Antibody Fv designs against a Rhodocyclales chagasin domain protein

The target is a proteinase inhibitor I42 chagasin domain-containing protein from Rhodocyclales, and the sequence may cover just one domain. The site is made mostly of strands, with a short loop among them.

Target sequence: MPHQRLASDIGQTCRIALPSYPGSGATWYVDSAHAPIRITLEETLPEAGRLRAGSQVFALIGDIAGDYELRFVLKRAWHKEIRNSRRIVLQVRQATLGGGGH

Starting Fv: VH: QVQLLESGGKLVKPGGSLRLSCAASGFTFGQRSMIWIRQAPGKGLEWISYINSNGSSKIYADSLMGRFTISRDNAKNSLYLQMNSLRTEDTAVYYCARQRYVIHGEIVKGIYLGHWGQGTLVTVSS VL: DIVMTQSPLSLPVTPGEPASISCRSSQSLLHSNGNNLLEWYLQKPGQSPQLLIYLASNRDSGVPDRFSGSGSGTDFTLKISRVEAEDAGVYYCMQSYKYPYTFGGGTKVEIK

Here is the predicted structure of the unmutated complex.
């Protein structure tokens, strides 16, 4: 399965873009326990012609340091058939202070 | 052409309430995240609130102390800001803006605020 | 909240001369994807702000090439190679690393 590896500070907004095909009726859903990671759909971009998928942009915000695995599945509402999936590995860490740049 | 037009700014007394509107045109409003930004007279810019495309996620600056509520009506292509318990320090020009994303494949590199409205002035004075 | 500090506060410039504006953040803005989440906006007199630079160094469409952004981590610079009269206004940096987004205090560029 394709996956992304991301690292973030606590409270940082990390984002992923998942290819969407709104004309097909399928959309991306979170298919895993994801607490304490807050996951929200921020925007859905339309398809750009027949050859280009649209995008669903999700924000991932972790408030507790740790390593998390998140799974997204592409399916139609009320259907069990999974058409595609993505795995996201998110490392949430304490912020890096700007330090002694002066 | 993308247009954002704020309205509803007026003079109100401290402790009062006011609802601002932002009318959107030239894009599919219901697919876009939106923000409110304010600018006190002679001062800098302050980001104050965010709402995602379907309204399920909302974020506020702590400086608002829970007094403001962002909302949207996608059927009317409209963004709102309900302001309660207004204080003199809330005196500002209020802008709505559209958040845009820099996307290459499945990687989101970042965001920017590419379109801003004209602003509407709220004056809070006794 | 990430504190954004700009300098100078005011910058009088003779037309045709260069200008340089500094922006410093209280923590690193470098995303794990390799991009710095820092933007520059210009507010011309009587107008709403407009985007100049995103991801620290990318000019928005239609922004003249005399504008350039640079820097990484906590230190960022906007340069104007030859200031023109239309460049007058207040320049703001903004971080989009995490909510709430925060702006620098602004730098007023005045044409002498």
């Amino acid at each position: 399965m394709p996956h992304q590896r991301l690292a973030s500070d606590i409270g940082q907004t990390c984002r992923i873009a998942l290819p969407s095909y709104p004309g097909s009726g399928a959309t991306w859903y979170v298919d895993s326990a994801h607490a304490p990671i807050r996951i929200t759909l921020e925007e859905t971009l339309p398809e750009a012609g027949r050859l280009r998928a649209g995008s669903q942009v999700f924000a991932l915000i972790g408030d507790i340091a740790g390593d998390y695995e998140l799974r997204f599945v592409l399916k139609r509402a009320w259907h069990k058939e999974i058409r595609n999936s993505r795995r996201i590995v998110l490392q949430v860490r304490q912020a890096t202070l700007g330090g002694g740049g002066h | 052409q993308v247009q954002l037009l704020e309205s509803g700014g007026k003079l109100v007394k401290p402790g009062g309430s006011l609802r601002l509107s932002c009318a959107a045109s030239g894009f599919t409003f219901g697919q876009r995240s939106m923000i409110w930004i304010r600018q006190a007279p002679g001062k800098g810019l302050e980001w104050i609130s965010y709402i995602n495309s379907n309204g399920s996620s909302k974020i506020y600056a702590d400086s608002l102390m829970g007094r403001f509520t962002i909302s949207r009506d996608n059927a009317k292509n409209s963004l709102y800001l309900q302001m309660n318990s207004l204080r003199t320090e809330d005196t500002a020009v209020y802008y709505c803006a559209r958040q845009r994303y820099v996307i290459h494949g499945e990687i989101v590199k970042g965001i920017y605020l590419g379109h801003w409205g004209q602003g509407t002035l709220v004056t809070v004075s006794s | 909240d990430i504190v954004m500090t700009q300098s100078p506060l005011s910058l009088p410039v003779t037309p045709g001369e260069p200008a340089s504006i500094s922006c410093r953040s209280s923590q690193s803005l470098l995303h794990s994807n390799g991009n710095n989440l820092l933007e520059w906006y210009l507010q011309k007199p009587g107008q709403s702000p407009q985007l100049l630079i995103y991801l620290a160094s990318n000019r928005d469409s239609g922004v003249p090439d005399r504008f350039s952004g640079s820097g990484s981590g906590t230190d960022f610079t906007l340069k104007i190679s030859r200031v023109e009269a239309e460049d007058a206004g207040v320049y703001y940096c903004m971080q989009s690393y995490k909510y709430p987004y925060t702006f620098g205090g602004g730098t007023k560029v005045e044409i002498k």

The binder's heavy and light chains are HC and LC, numbered sequentially along each chain. Initially, HC meets target T40 to L45 and R15 to P19, while LC mainly faces target A7 to R15. All structures and binding outcomes here are computer predictions, not measurements. Each design is compared with its parent, the best design up to that point.

HC E106L, in CDR-H3, is predicted to bind more weakly. The glutamate forms a salt bridge with target R86, rests against target P19 and has a backbone hydrogen bond to target Q4. Leucine gives these up for contact with target L18, though the backbone pairing with target A17 survives. The new hydrophobic contact apparently cannot make up for the losses, and the parent stays.

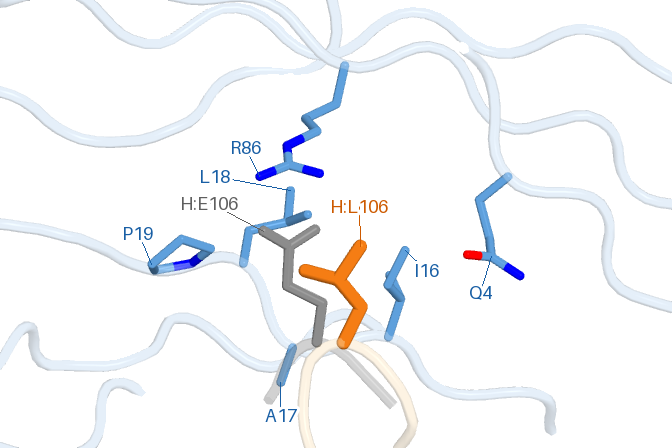
HC E106L near target A17, L18, P19 and R86, with the old side chain gray, the new one orange and target residues blue. Only one of the repeated predictions is pictured each time, with dashes for its possible hydrogen bonds; the text follows the consensus of the predictions, so the two can differ.

HC R32Y and S57T with LC H31R come out behind in the prediction. HC R32, in CDR-H1, pairs its charge with target E43 and leans on target L45, whereas tyrosine only grazes E43. HC T57 meets target T40 as serine does, and LC R31 makes only glancing contacts. The lost salt bridge is a plausible cause, but the mutations are not separated.

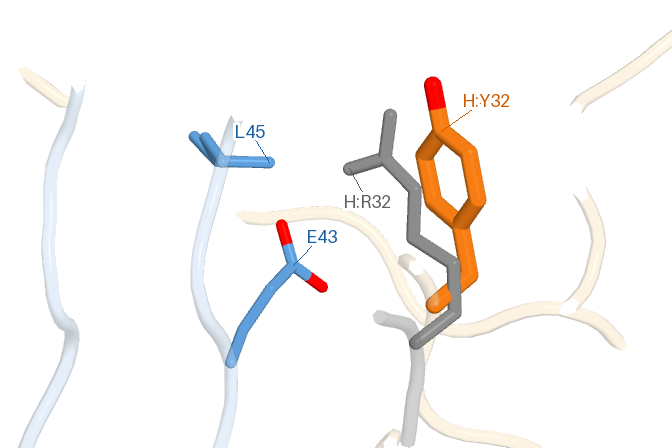
HC R32Y beside target E43 and L45.

HC S53L, in CDR-H2, is predicted to bind more tightly. Serine's hydroxyl bonds to the backbone of target E42. Leucine forfeits that bond but keeps the backbone pairing with E42 and lies along target L41, E42 and E43. Covering this strand with a nonpolar side chain seems worth more than the hydroxyl, and this design becomes the parent.

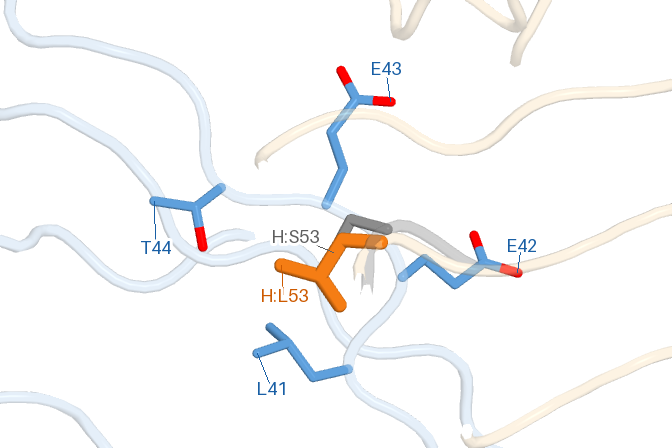
HC S53L along target L41 to T44.

HC S57R with LC H31F and S32Y ranks better, and all are carried forward. Where HC S57 meets only target T40, arginine also reaches target I61, hydrogen-bonds to target T13 and forms a salt bridge with target E42. In CDR-L1, F31 turns the histidine's faint contacts into packing against target Q12 and C14, while Y32 trades a hydrogen bond to the target A7 backbone for coverage of L6 as well as A7. Either the charge or the aromatic packing could contribute.

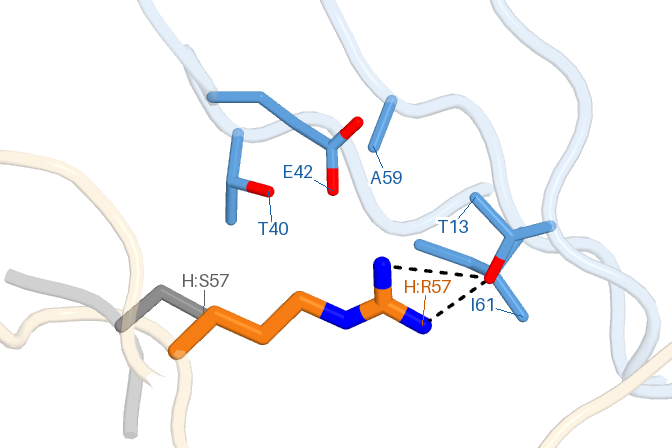
HC S57R among target T13, T40, E42 and I61.

HC R32K, Y50N and Y101R together are predicted to destabilize the complex severely. HC K32 loses the salt bridge to target E43, and HC N50 loses the tyrosine's hydrogen bond to target E42. In CDR-H3, Y101 lies against target R15, E42, E43 and V57. Arginine there pairs with both glutamates but brings a positive charge close to R15, while HC R57 loses its own salt bridge. Repulsion and lost ring packing may outweigh the new ion pairs.

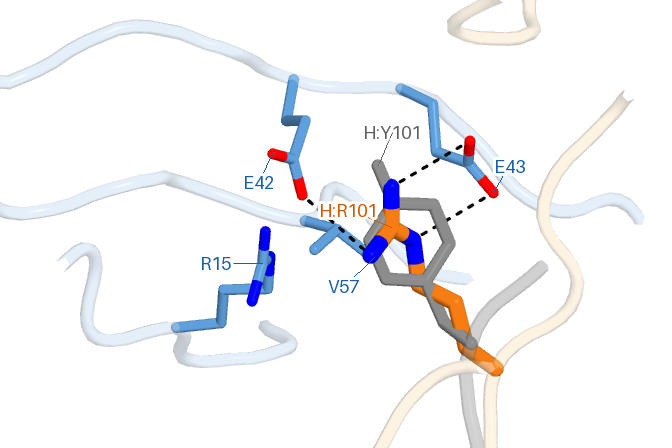
HC Y101R amid target R15, E42, E43 and V57.

HC N52H, Y101K and V108Y rank far worse, and the complex cannot be modelled reliably. In the parent, HC N52 bonds to the backbone of target L41, HC Y101 covers the patch around target V57, and HC V108 fits against target R15, I16 and A17. Larger rings might crowd the strands and lysine might repel R15, but both ideas are conjecture.

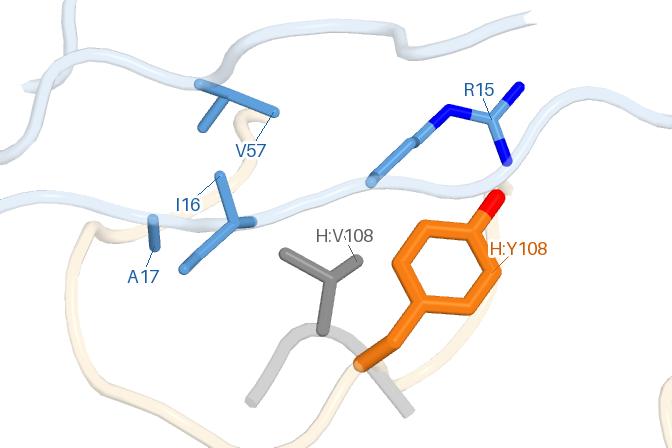
HC V108Y laid onto the parent's pose, near target R15, I16, A17 and V57.

LC Y99I, in CDR-L3, leaves predicted binding about the same. Tyrosine hydrogen-bonds to target R15, whereas isoleucine merely brushes target T13. Nearby, LC K98 gains a bond to the backbone of target I10. The tyrosine's bond appears dispensable or readily offset, and the parent is kept.

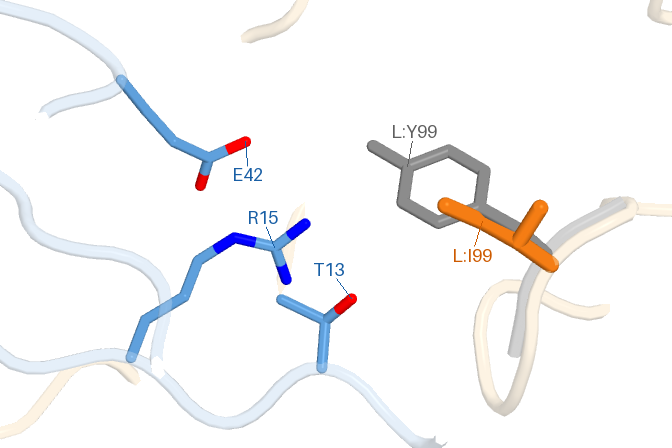
LC Y99I near target T13, R15 and E42.

HC R57Q also ranks level with the parent, which stays. Glutamine hydrogen-bonds to and rests against target T40, giving up the arginine's contacts with target T13, E42 and I61. That salt bridge therefore looks optional, which hints that the LC aromatics contribute to the earlier gain.

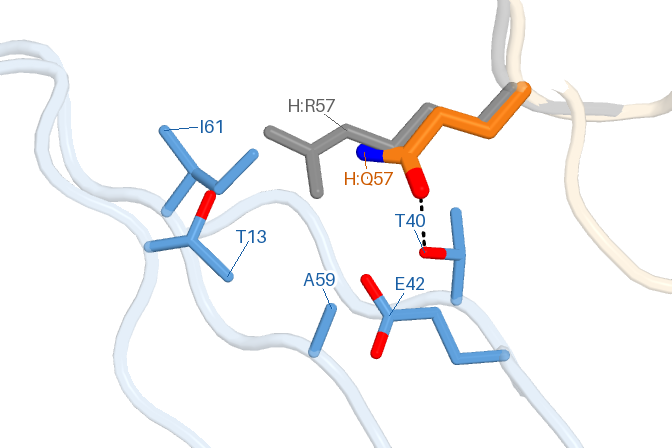
HC R57Q near target T13, T40, E42 and I61.

HC I103W with LC F31Y and Y32I is predicted to bind much more weakly. In CDR-H3, tryptophan extends the isoleucine's contact with target A17 to target L45, V57 and R50. However, LC Y31 loses target C14 while bonding to the A7 backbone, and LC I32 loses target L6. HC R57 also lets go of target T13 and E42. The bulky ring may shift the fit, or thinner LC packing may be the cost.

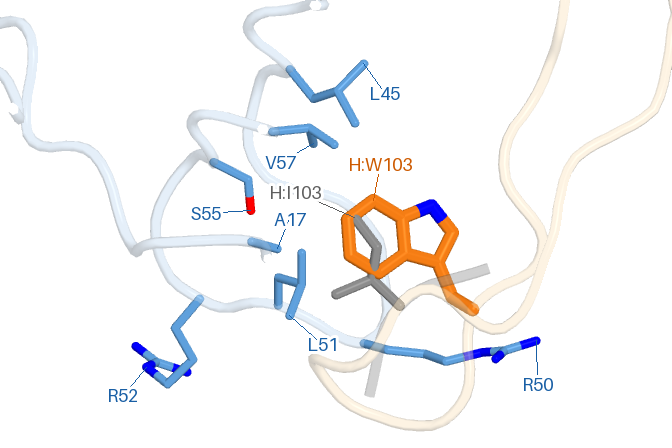
HC I103W near target A17, L45, R50 and V57.

HC N52T with LC Y32R and Y97R falls far behind in the prediction, with no dependable bound arrangement. The mutations replace the asparagine that bonds to target L41, the ring over target L6 and A7, and the CDR-L3 tyrosine that hydrogen-bonds to target D9 and lies against Q12. Arginine might seem a natural partner for D9, but losing both rings could remove much of the LC's grip.

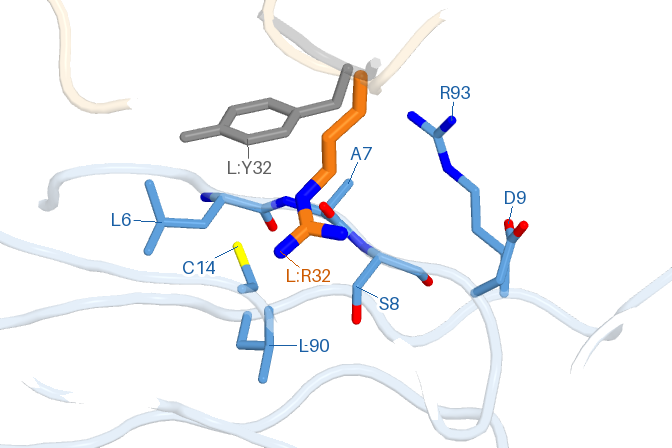
LC Y32R laid onto the parent's pose, near target L6 to D9 and C14.

HC R57S and E106D with LC Y32N rank much worse. HC S57 retains just a faint contact with target T40. HC D106 keeps the salt bridge to target R86 but no longer lies against P19 or R86, and LC N32 swaps packing on target L6 and A7 for a hydrogen bond to the A7 backbone. Each side chain is smaller, suggesting that polar bonds alone do not replace the lost surface.

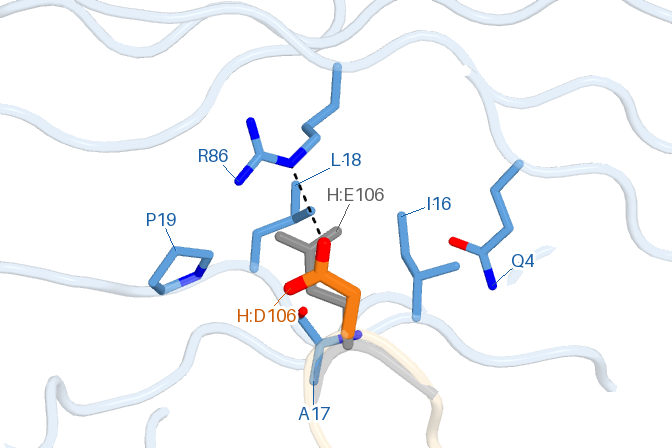
HC E106D near target A17, P19 and R86.

HC Q31N, Y50K and Q99N are predicted to stabilize the complex, giving a new parent. In CDR-H1, N31 holds target T44 just as glutamine does, and in CDR-H3, N99 remains marginal to the interface. The clearest change is in CDR-H2, where K50 turns a hydrogen bond with target E42 into a salt bridge, despite lying near target R15. HC Y101 moves its hydrogen bond from target E42 to E43 and gains contact with L45. Lysine is a likely contributor, though it is not tested alone.

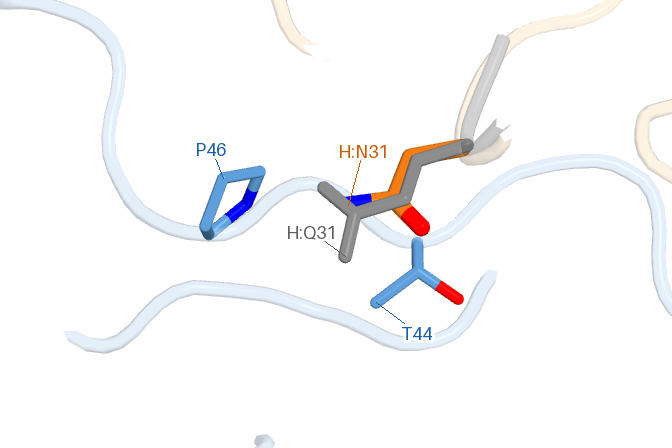
HC Q31N beside target T44 and P46.

HC Y101W makes little difference to predicted binding, so tyrosine stays. Tryptophan covers the same target residues, R15, E43, L45 and V57, and likewise hydrogen-bonds to E43. This patch seems to accept either aromatic hydrogen-bond donor, whereas the designs with arginine or lysine here rank far lower, albeit with other mutations present.

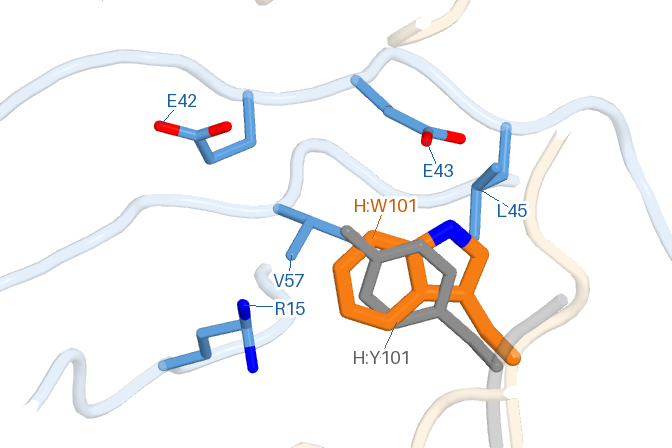
HC Y101W against target R15, E43, L45 and V57.

With HC N31D and R32N and LC Y101H, the design comes out behind in the prediction. HC D31 preserves the contacts with target T44. HC N32 touches target E43 but loses the salt bridge and the contact with L45, and in CDR-L3, H101 loses the tyrosine's hydrogen bond to target R15. Either loss could matter, as could the more negative CDR-H1 facing an acidic strand.

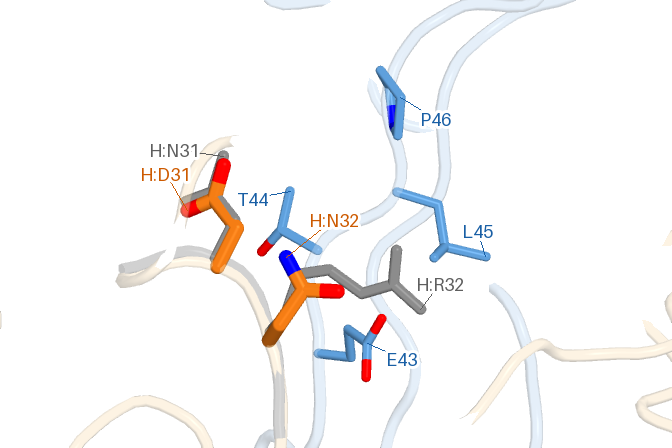
HC N31D and R32N along target E43 to P46.

HC S33G and N52H with LC S28D are predicted to bind far more weakly. In CDR-H1, glycine removes the hydroxyl that bonds to target E43 and the E42 backbone. HC H52 bonds to target T40 in place of the L41 backbone, and LC position 28 has no lasting target contact with either residue. Disrupted hydrogen bonding along the strand is the likeliest explanation.

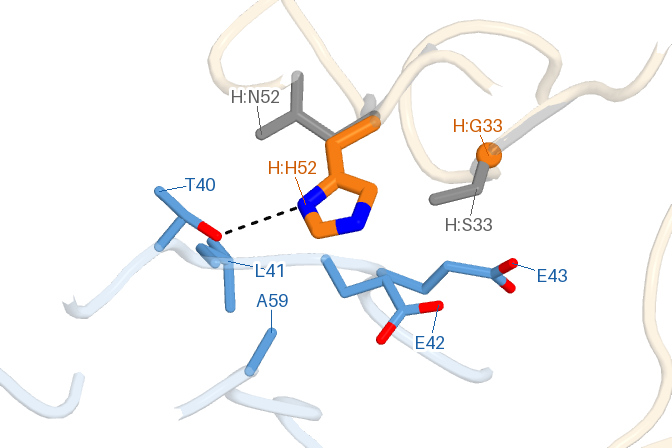
HC N52H and S33G along target T40 to E43.

The best design carries HC Q31N, Y50K, S53L, S57R and Q99N with LC H31F and S32Y. It ranks far better than the start, and its interface is predicted with confidence.

Final Fv: VH: QVQLLESGGKLVKPGGSLRLSCAASGFTFGNRSMIWIRQAPGKGLEWISKINLNGSRKIYADSLMGRFTISRDNAKNSLYLQMNSLRTEDTAVYYCARNRYVIHGEIVKGIYLGHWGQGTLVTVSS VL: DIVMTQSPLSLPVTPGEPASISCRSSQSLLFYNGNNLLEWYLQKPGQSPQLLIYLASNRDSGVPDRFSGSGSGTDFTLKISRVEAEDAGVYYCMQSYKYPYTFGGGTKVEIK

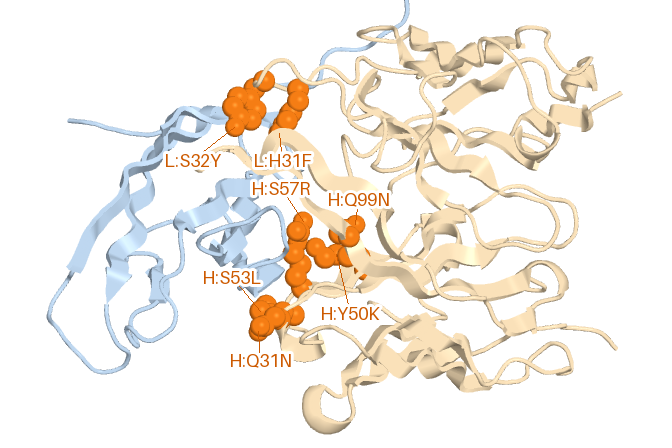
The final complex, with the target pale blue, the binder pale orange and side chains that differ from the start as orange spheres.

The predictions favor a binder that follows target L41 to T44 with backbone hydrogen bonds, small polar side chains at HC 33 and 52, and leucine at HC 53. They favor positive charges at HC 32 and 50, arginine facing target E43 and lysine facing E42, along with glutamate at HC 106 for target R86 and an aromatic at HC 101. On the LC side, rings at 31, 32 and 97 cover target L6, A7, D9, Q12 and C14. HC 57 accepts arginine or glutamine, and LC 99 tyrosine or isoleucine.

The lower-ranked designs argue against leucine at HC 106, a positive charge at HC 101, bulky rings at HC 52, 103 or 108, and removing the ring at LC 32. Only the first of these is tested alone, so the rest, like most of the preferences above, are inferences from combined mutations and modelled contacts.